# Mutating a nanobody against a DUF2693 domain-containing protein from Rikenellaceae

The target is a DUF2693 domain-containing protein from Rikenellaceae, and the binder is a nanobody.

Target sequence: MKRNDLQMIMRRAWTIARTTGKTFNICLVKAWSLYRLTQRMRAGVVRFAYEKADGTLRRAAGTLHEVAATIKGTGRPNDALTIRYYDVEADGWRSFKVENFVTVY

Starting nanobody, numbered straight along the chain: QVQLQESGGGLVQAGGSLRLSCVASGRTGSLFNMVWFRQAPGKERKFVAAIVAGSEYYAESVKGRFTISRDNAKNTVHLQMNSLKPEDTAVYYCHSRDRVTGEKYWGKGTQVTVSS

This is the structural model for those sequences.
Amino acid sequence: MKRNDLQMIMRRAWTIARTTGKTFNICLVKAWSLYRLTQRMRAGVVRFAYEKADGTLRRAAGTLHEVAATIKGTGRPNDALTIRYYDVEADGWRSFKVENFVTVY
Amino acid sequence: QVQLQESGGGLVQAGGSLRLSCVASGRTGSLFNMVWFRQAPGKERKFVAAIVAGSEYYAESVKGRFTISRDNAKNTVHLQMNSLKPEDTAVYYCHSRDRVTGEKYWGKGTQVTVSS
């Protein structure tokens, strides 16, 4: 694990806490889940769920495997506010706010 | 350029099986994935199954009934369809993308018809 990864995990935990008002330890658990999600997406496709902006659940099959530099529209890195991923089922890029993450399944 | 060619479609009774094949030809070395989609009459194209980085992924509606596999050469992908239902009736398309350019490739499709 790189030092920058720890910094991003902490920034995401803070973002989730500020946005949701939940205790920091709950937010930190979610931030670690997002870190593991992005690491797994660099190795392949991961099934996960998050809430869309309209409040409905999206079940996604997302990947970052060898797509960051090559598939059109992939130039923005993930940050403390959003996770970007290529949705294999939708055949396109999607993103979600970190506080809206639900689970890997 | 890459060309994708599906085969193996046909008419089958409910509960039956079919095996689809997709052969990729041309400059295939940078293909990112091999994906099956299907499109029923009057409906949007929907994801069926994919192989990405050697791992298999399935739409919930086909999980446990369909199996995606790749032959020894990475240029051919198969879809084994068991326990077929009338709802599986569709044109099945093979799809891939170039990992370098992002260019999309689609096959012409193969018709699968499942009679009740």

Everything below, structures and binding outcomes alike, was computed by a model; nothing was measured at the bench.

## A to F at position 50

Next to the parent (the best design so far, here the starting nanobody), the variant with A to F at position 50 was predicted to bind the target about equally well, so the parent stayed. Position 50 is in CDR2, where the small A50 only came near the target's V88. F50 reached V45, T63 and V88 on the target. The rest of the loop paid for it: V52 lost its packing on V45, Y57 lost its side-chain H-bond to the V45 backbone, and Y58 lost its backbone H-bond to R47. The binder's S55 picked up an H-bond to the V45 backbone. Probably the added aromatic contact and the losses roughly cancelled.

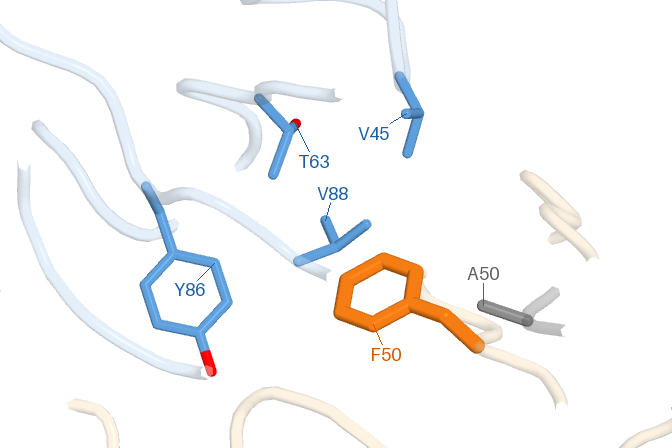
Close-up of A to F at position 50, with the old side chain in gray, the new one in orange and target residues V45, T63, Y86 and V88 in blue. Only one of the repeated predictions is pictured each time, with dashes for its possible hydrogen bonds; a bond that most other predictions lack is treated as absent in the text.

## R to M at position 97, with R to K at position 99

The predicted change in binding for this CDR3 pair was an increase, and the double variant became the new parent. R97 had bonded to the target's Y86 and D91, including a salt bridge with D91. M97 gave up those polar contacts and packed on V67 and Y86 instead. K99 kept the salt bridge with E66 that R99 had made. Nearby, the binder's K104, already salt-bridged to D91, added an H-bond to D91's backbone and packed against it. A plausible reading is that a greasy side chain suits V67 and Y86, while K104 can cover D91's charge. The two mutations weren't tested apart, so neither gets sole credit.

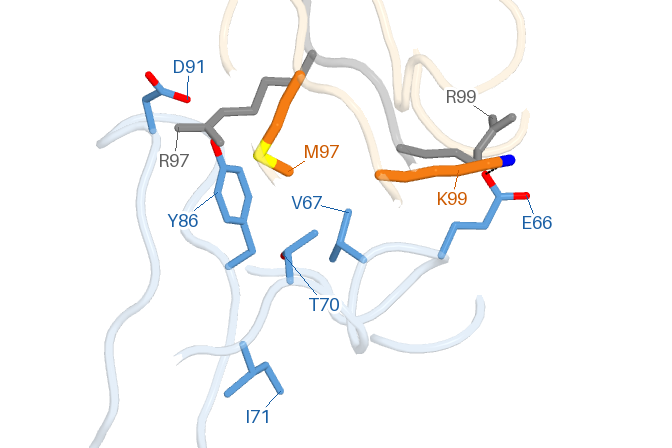
Close-up of R to M at position 97 and R to K at position 99, with target residues E66, V67, T70, I71, Y86 and D91.

## A to T at position 53, with T to L at position 101

Modelled scoring of this pair against the target placed it far below the parent, which was kept. A53, in CDR2, packed on the target's H65, and T53 still did. T101, in CDR3, had only come near T70, and L101 made no lasting contact with the target at all. Those small differences don't explain such a large predicted loss, and the variant can't say which mutation caused it.

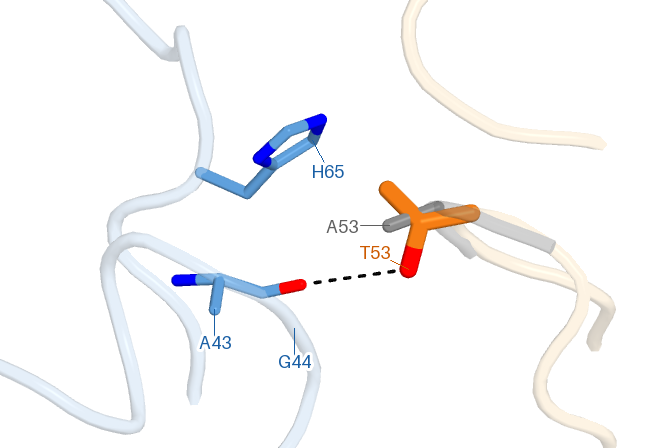
Close-up of A to T at position 53, with target residues A43, G44 and H65.

## K to R at positions 99 and 104

Judged against the parent, this CDR3 pair was predicted to confer diminished binding, so it was dropped. Both mutations kept the positive charge. R104 held everything K104 had on the target's D91: the salt bridge, the packing and the H-bond to its backbone. R99 still packed on E66 but lost the salt bridge that K99 had made there. The binder's F32 regained packing on Y86. The lost charge pairing at E66 is the likeliest cost visible in the contacts, though the pair doesn't isolate it.

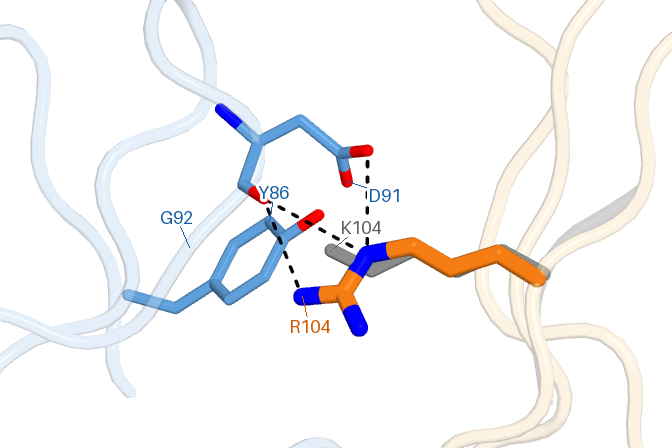
Close-up of K to R at position 104, with target residues Y86, D91 and G92.

## Y to F at position 57, with K to R at position 99

Next to the parent, this variant was expected to bind the target about equally well, and the parent stayed in place. In CDR2, Y57 packed on V45 and used its side chain to H-bond that residue's backbone. F57 has no hydroxyl, so the H-bond went, but it packed on both V45 and R47. In CDR3, R99 kept both the packing and the salt bridge with E66 this time. F32 lost its contact with H65. The extra packing by F57 may have offset the missing H-bond, and R at position 99 looked tolerable when its salt bridge held.

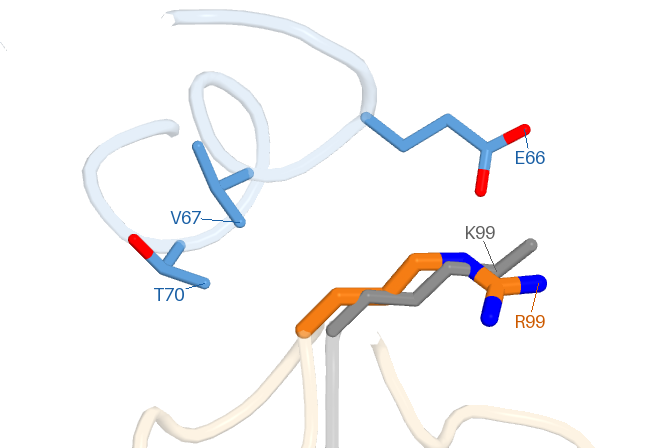
Close-up of K to R at position 99, with target residues E66, V67 and T70.

## F to Y at position 32, with K to Q at position 99

The predicted change in binding for this pair was a decrease, and the parent was kept. F32, in CDR1, packed on the target's H65 and V67. Y32 packed on E66 and V67 and gained an H-bond to the H65 backbone. In CDR3, Q99 sat only loosely near E66, A69 and T70, with no salt bridge. Glutamine is uncharged, so it couldn't replace lysine's pairing with the acidic E66, which may account for the loss. The tyrosine could also have contributed.

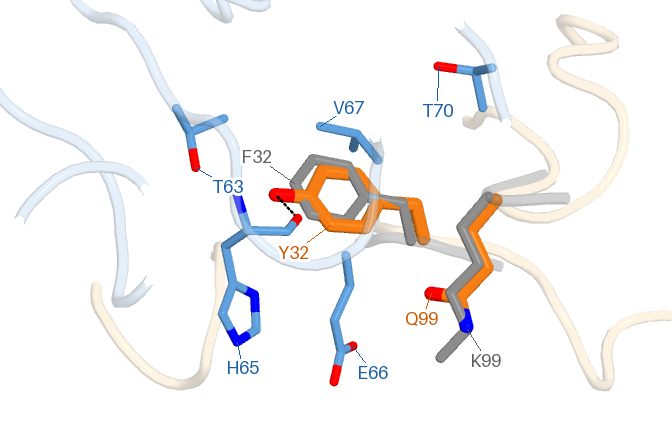
Close-up of F to Y at position 32 and K to Q at position 99, with target residues T63, H65, E66, V67 and T70.

## H to N at position 95, with T to S at position 101

Modelled scoring of this CDR3 pair placed it far below the parent, which carried on unchanged. H95 had packed on the target's D91 and H-bonded to it. N95 is polar too, but smaller, and kept only a marginal contact there. S101 stayed as peripheral near T70 as T101 had been. The contact loss was all at position 95, so that is the more likely source of the drop, though the two mutations weren't separated.

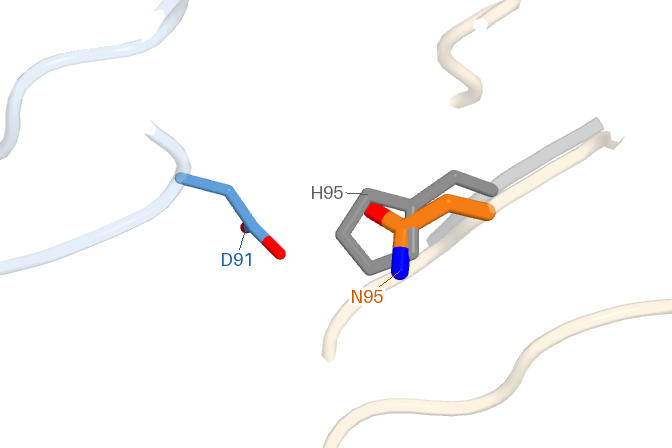
Close-up of H to N at position 95, with target residue D91.

## F to Y at position 32, with Y to R at position 57

Judged against the parent, this variant was predicted to confer diminished binding, and it wasn't carried forward. Y32 again swapped packing on H65 for packing on E66 and an H-bond to the H65 backbone, while keeping V67. In CDR2, R57 still packed on V45 but lost Y57's H-bond to the V45 backbone and put a positive charge close to the target's R47. Y58's backbone H-bond to R47 also disappeared. The lost H-bonds in CDR2 may have mattered, but the contacts can't divide the blame between the two positions.

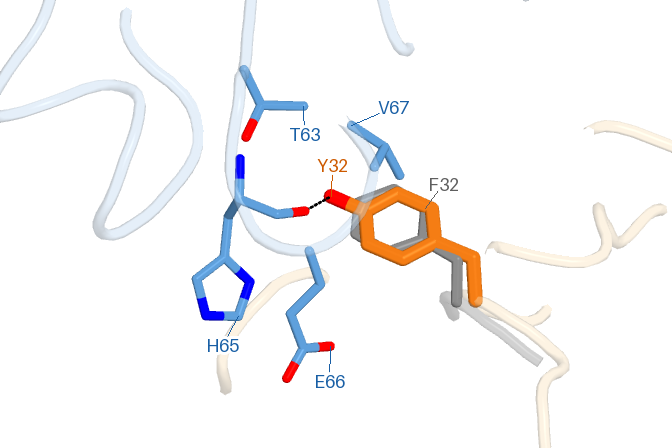
Close-up of F to Y at position 32, with target residues T63, H65, E66 and V67.

## A to G at position 53

Next to the parent, the glycine variant was predicted to bind the target about equally well, so the parent remained. Without a side chain, G53 had only slight contact with A43 and H65, where A53 had packed on H65. Y57, also in CDR2, shifted its contacts: it lost the H-bond to the V45 backbone but packed on R47, A61 and V88. That extra packing may have made up for the smaller residue.

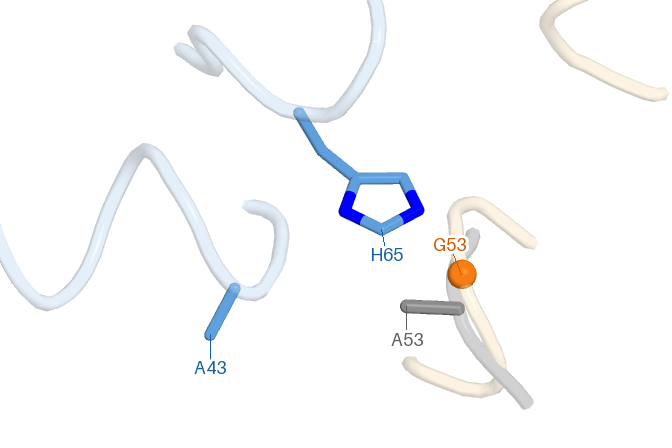
Close-up of A to G at position 53, with target residues A43 and H65.

## F to W at position 32

The predicted change in binding for this CDR1 mutation was an increase, and W32 went into the new parent. F32 had packed on H65 and V67. W32 packed on T63, E66, V67 and Y86, and its side chain H-bonded to the H65 backbone. Tryptophan offers a larger aromatic surface plus a polar NH, which probably suits this mixed patch better than phenylalanine. As a single mutation, it takes the predicted gain on its own.

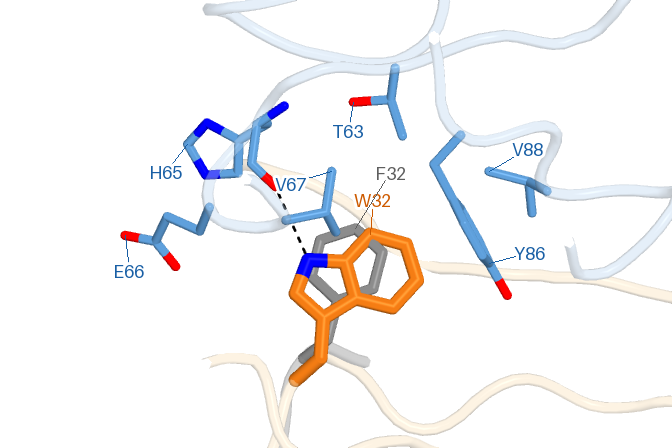
Close-up of F to W at position 32, with target residues T63, H65, E66, V67, Y86 and V88.

## K to S at position 104

Modelled scoring of this single CDR3 mutation placed it far below the parent, which was retained. K104 had made a salt bridge with the target's D91, packed on it and H-bonded to its backbone. S104 made no lasting contact. The binder's F37 and W106 moved in to pack on D91, but neither carries a charge. The likely reason for the large drop is that acidic D91 lost its positively charged partner.

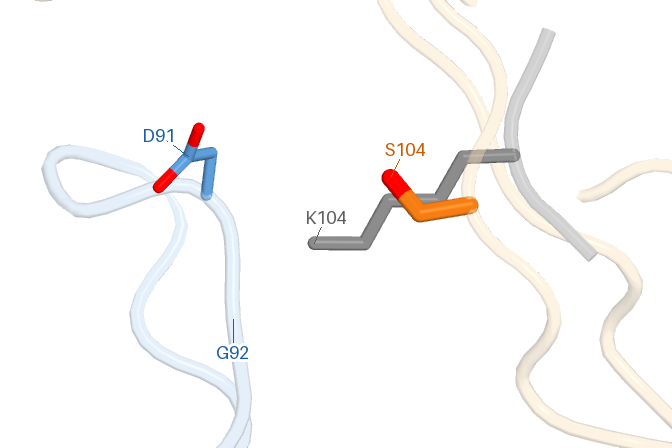
Close-up of K to S at position 104, with target residues D91 and G92.

## A to G at position 53, with V to I at position 100

Judged against the parent, this pair was predicted to confer no real change in binding, so the parent stood. G53, in CDR2, again came only loosely near A43 and H65. V100, in CDR3, had skirted A69 and T70, and I100 made no steady contact. Y57 gained packing on V88. Neither original side chain had much of a hold on the target, which fits the flat result.

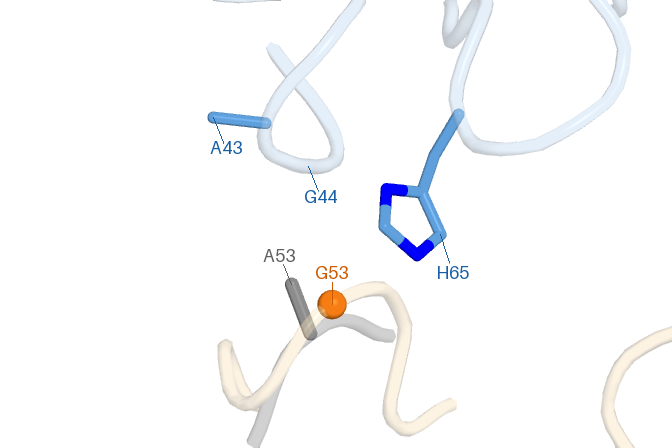
Close-up of A to G at position 53, with target residues A43, G44 and H65.

## A to S at position 53, with Y to K at position 57

Next to the parent, this CDR2 variant was predicted to bind about equally well, and the parent was kept. S53 packed on H65 just as A53 had. K57 preserved Y57's H-bond to the V45 backbone and its packing on V45, and also packed on R47. With the main contacts preserved, a level outcome is unsurprising. It also suggests that a positive charge at position 57 isn't enough by itself to spoil binding.

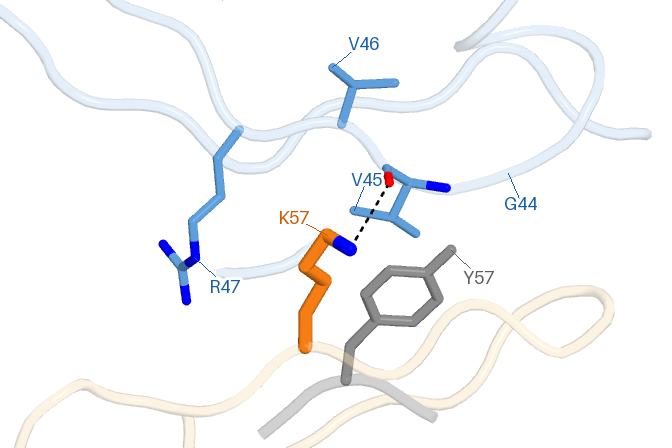
Close-up of Y to K at position 57, with target residues G44, V45, V46 and R47.

## Y to W at position 58, with K to G at position 104

The predicted change in binding for this pair was a large decrease, and the parent was kept. Y58, in CDR2, had H-bonded to R47 through its backbone, and K104 had its full set of contacts with D91. W58 and G104 made no steady contact with the target, and the whole binder settled into a different pose. W32 lost its H-bond to the H65 backbone, and V52 lost V45 and H65. Glycine has no side chain to pair with D91, a probable contributor, but the effect of W58 can't be separated out.

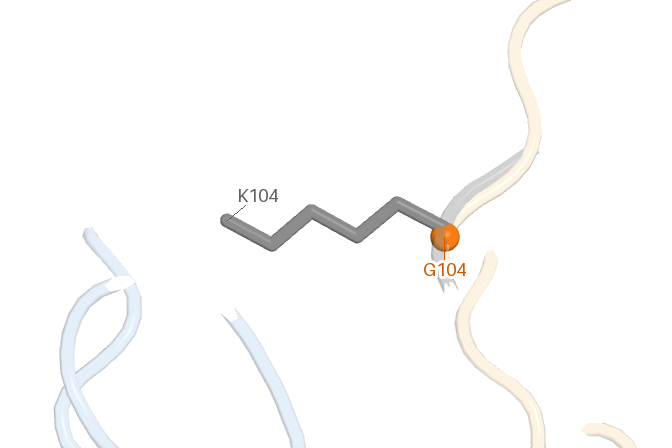
Close-up of K to G at position 104, with the old binder laid onto the new pose and no target residue close enough to be drawn.

## V to L at position 52, with A to K at position 53

Modelled scoring of this CDR2 pair placed it below the parent, which was retained. L52 packed on G44, V45 and H65, exactly as V52 had. K53 was long and charged where A53 was small, and it only skimmed H65 and E66 instead of packing on H65. M97 in CDR3 also lost its contact with V67. The bulkier K53 may have fitted poorly, but L52 can't be ruled out as a cause.

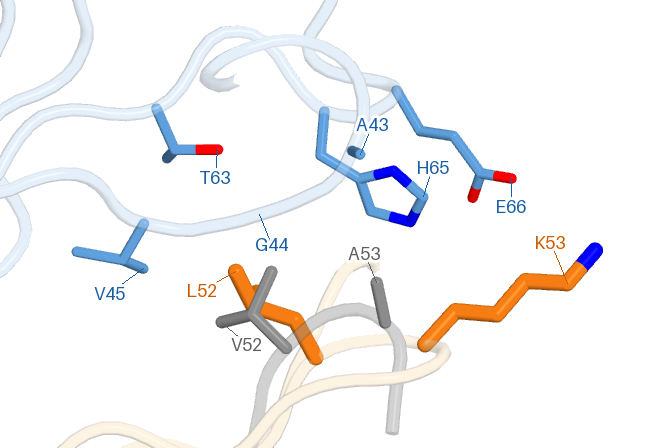
Close-up of V to L at position 52 and A to K at position 53, with target residues A43, G44, V45, T63, H65 and E66.

## Y to F at position 58, with K to S at position 104

Judged against the parent, this pair was predicted to confer greatly diminished binding, and it was dropped. The model couldn't settle on a trustworthy pose, so there are no reliable new contacts to read for F58 or S104. What was at stake was Y58's backbone H-bond to R47 and K104's grip on D91. S at position 104 had already been predicted to be very costly alone, so it may explain most of this result. The effect of F58 stays unknown.

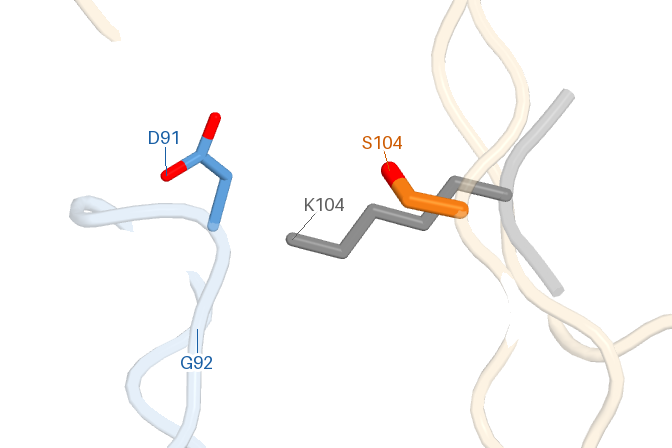
Close-up of K to S at position 104, with target residues D91 and G92.

## S to Q at position 55, with Y to V at position 57

Next to the parent, this CDR2 variant was predicted to bind the target better, and it became the new parent. S55 had made no steady contact. Q55 packed on V45 and H-bonded to its backbone through the side chain. V57 kept packing on V45 but couldn't make the H-bond that Y57 had made. In effect, the H-bond moved from position 57 to position 55. The longer, polar glutamine probably helped, but the two mutations were only tested together.

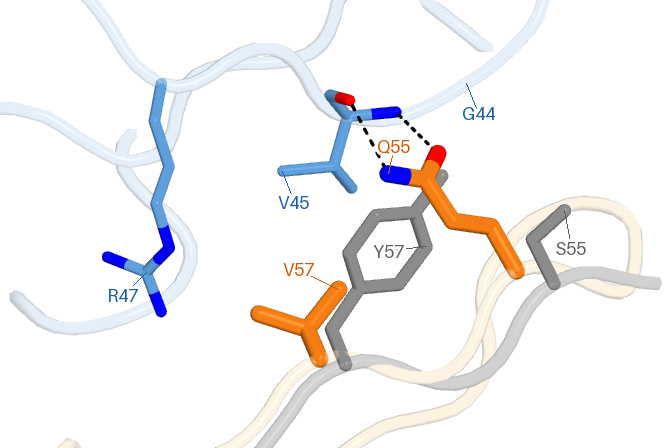
Close-up of S to Q at position 55 and Y to V at position 57, with target residues G44, V45 and R47.

## M to S at position 97, with K to D at position 104

The predicted change in binding for this CDR3 pair was a large decrease, so the parent stayed. M97 had packed on V67 and Y86, while S97 only came near I71. D104 reversed the charge that had paired with D91 and formed a salt bridge with the target's K72 instead, in a shifted pose. W32 lost T63, E66 and its H-bond to the H65 backbone. Placing an acid where the parent faced acidic D91 is a likely problem, though S97 may have added to it.

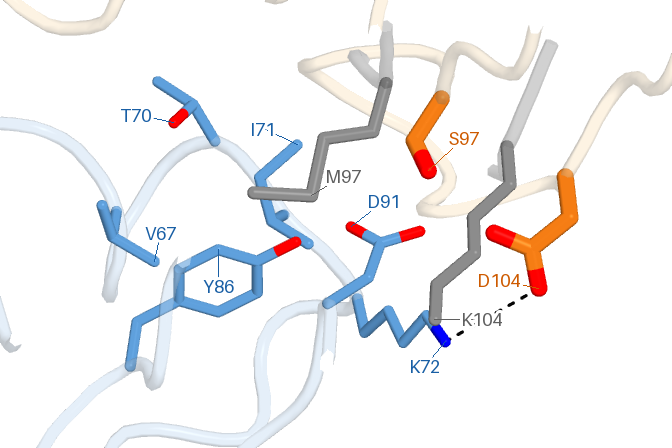
Close-up of M to S at position 97 and K to D at position 104, with target residues V67, T70, I71, K72, Y86 and D91.

## The best design and what this target wants

The best design overall was the variant with Q55 and V57, which also carried W32, M97 and K99. It was predicted to bind far better than the starting nanobody.

Final sequence: QVQLQESGGGLVQAGGSLRLSCVASGRTGSLWNMVWFRQAPGKERKFVAAIVAGQEVYAESVKGRFTISRDNAKNTVHLQMNSLKPEDTAVYYCHSMDKVTGEKYWGKGTQVTVSS

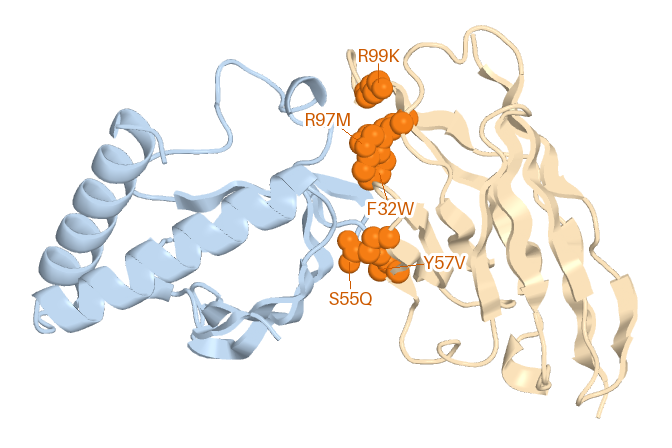
The whole final complex, with the target in pale blue, the binder in pale orange and the side chains that differ from the start as orange spheres.

The predictions most clearly favor a lysine at position 104, facing the target's D91. Serine alone was very costly there, and every variant with glycine, serine or aspartate fared far worse. Arginine kept the contacts, but was only tried in a pair that lost ground. H95 also holds D91, and asparagine looked like a poor substitute, with some doubt because T101 changed too.

At position 32, the predictions favor a large aromatic side chain: tryptophan beat phenylalanine on its own, while tyrosine appeared only in weaker pairs. Position 97 seems to want a greasy side chain against V67 and Y86, and position 99 a positive charge that keeps its salt bridge with E66. Both lessons rest on paired mutations.

In CDR2, something should H-bond to the V45 backbone and pack on V45. Glutamine at position 55 appeared to do this well, leaving position 57 free to be a simple valine. Position 53 tolerated small residues such as glycine, and serine in a pair. Lysine and threonine there came only in losing pairs, so bulk is best treated with caution.

Above all, the predictions advise against removing or reversing the positive charge opposite D91.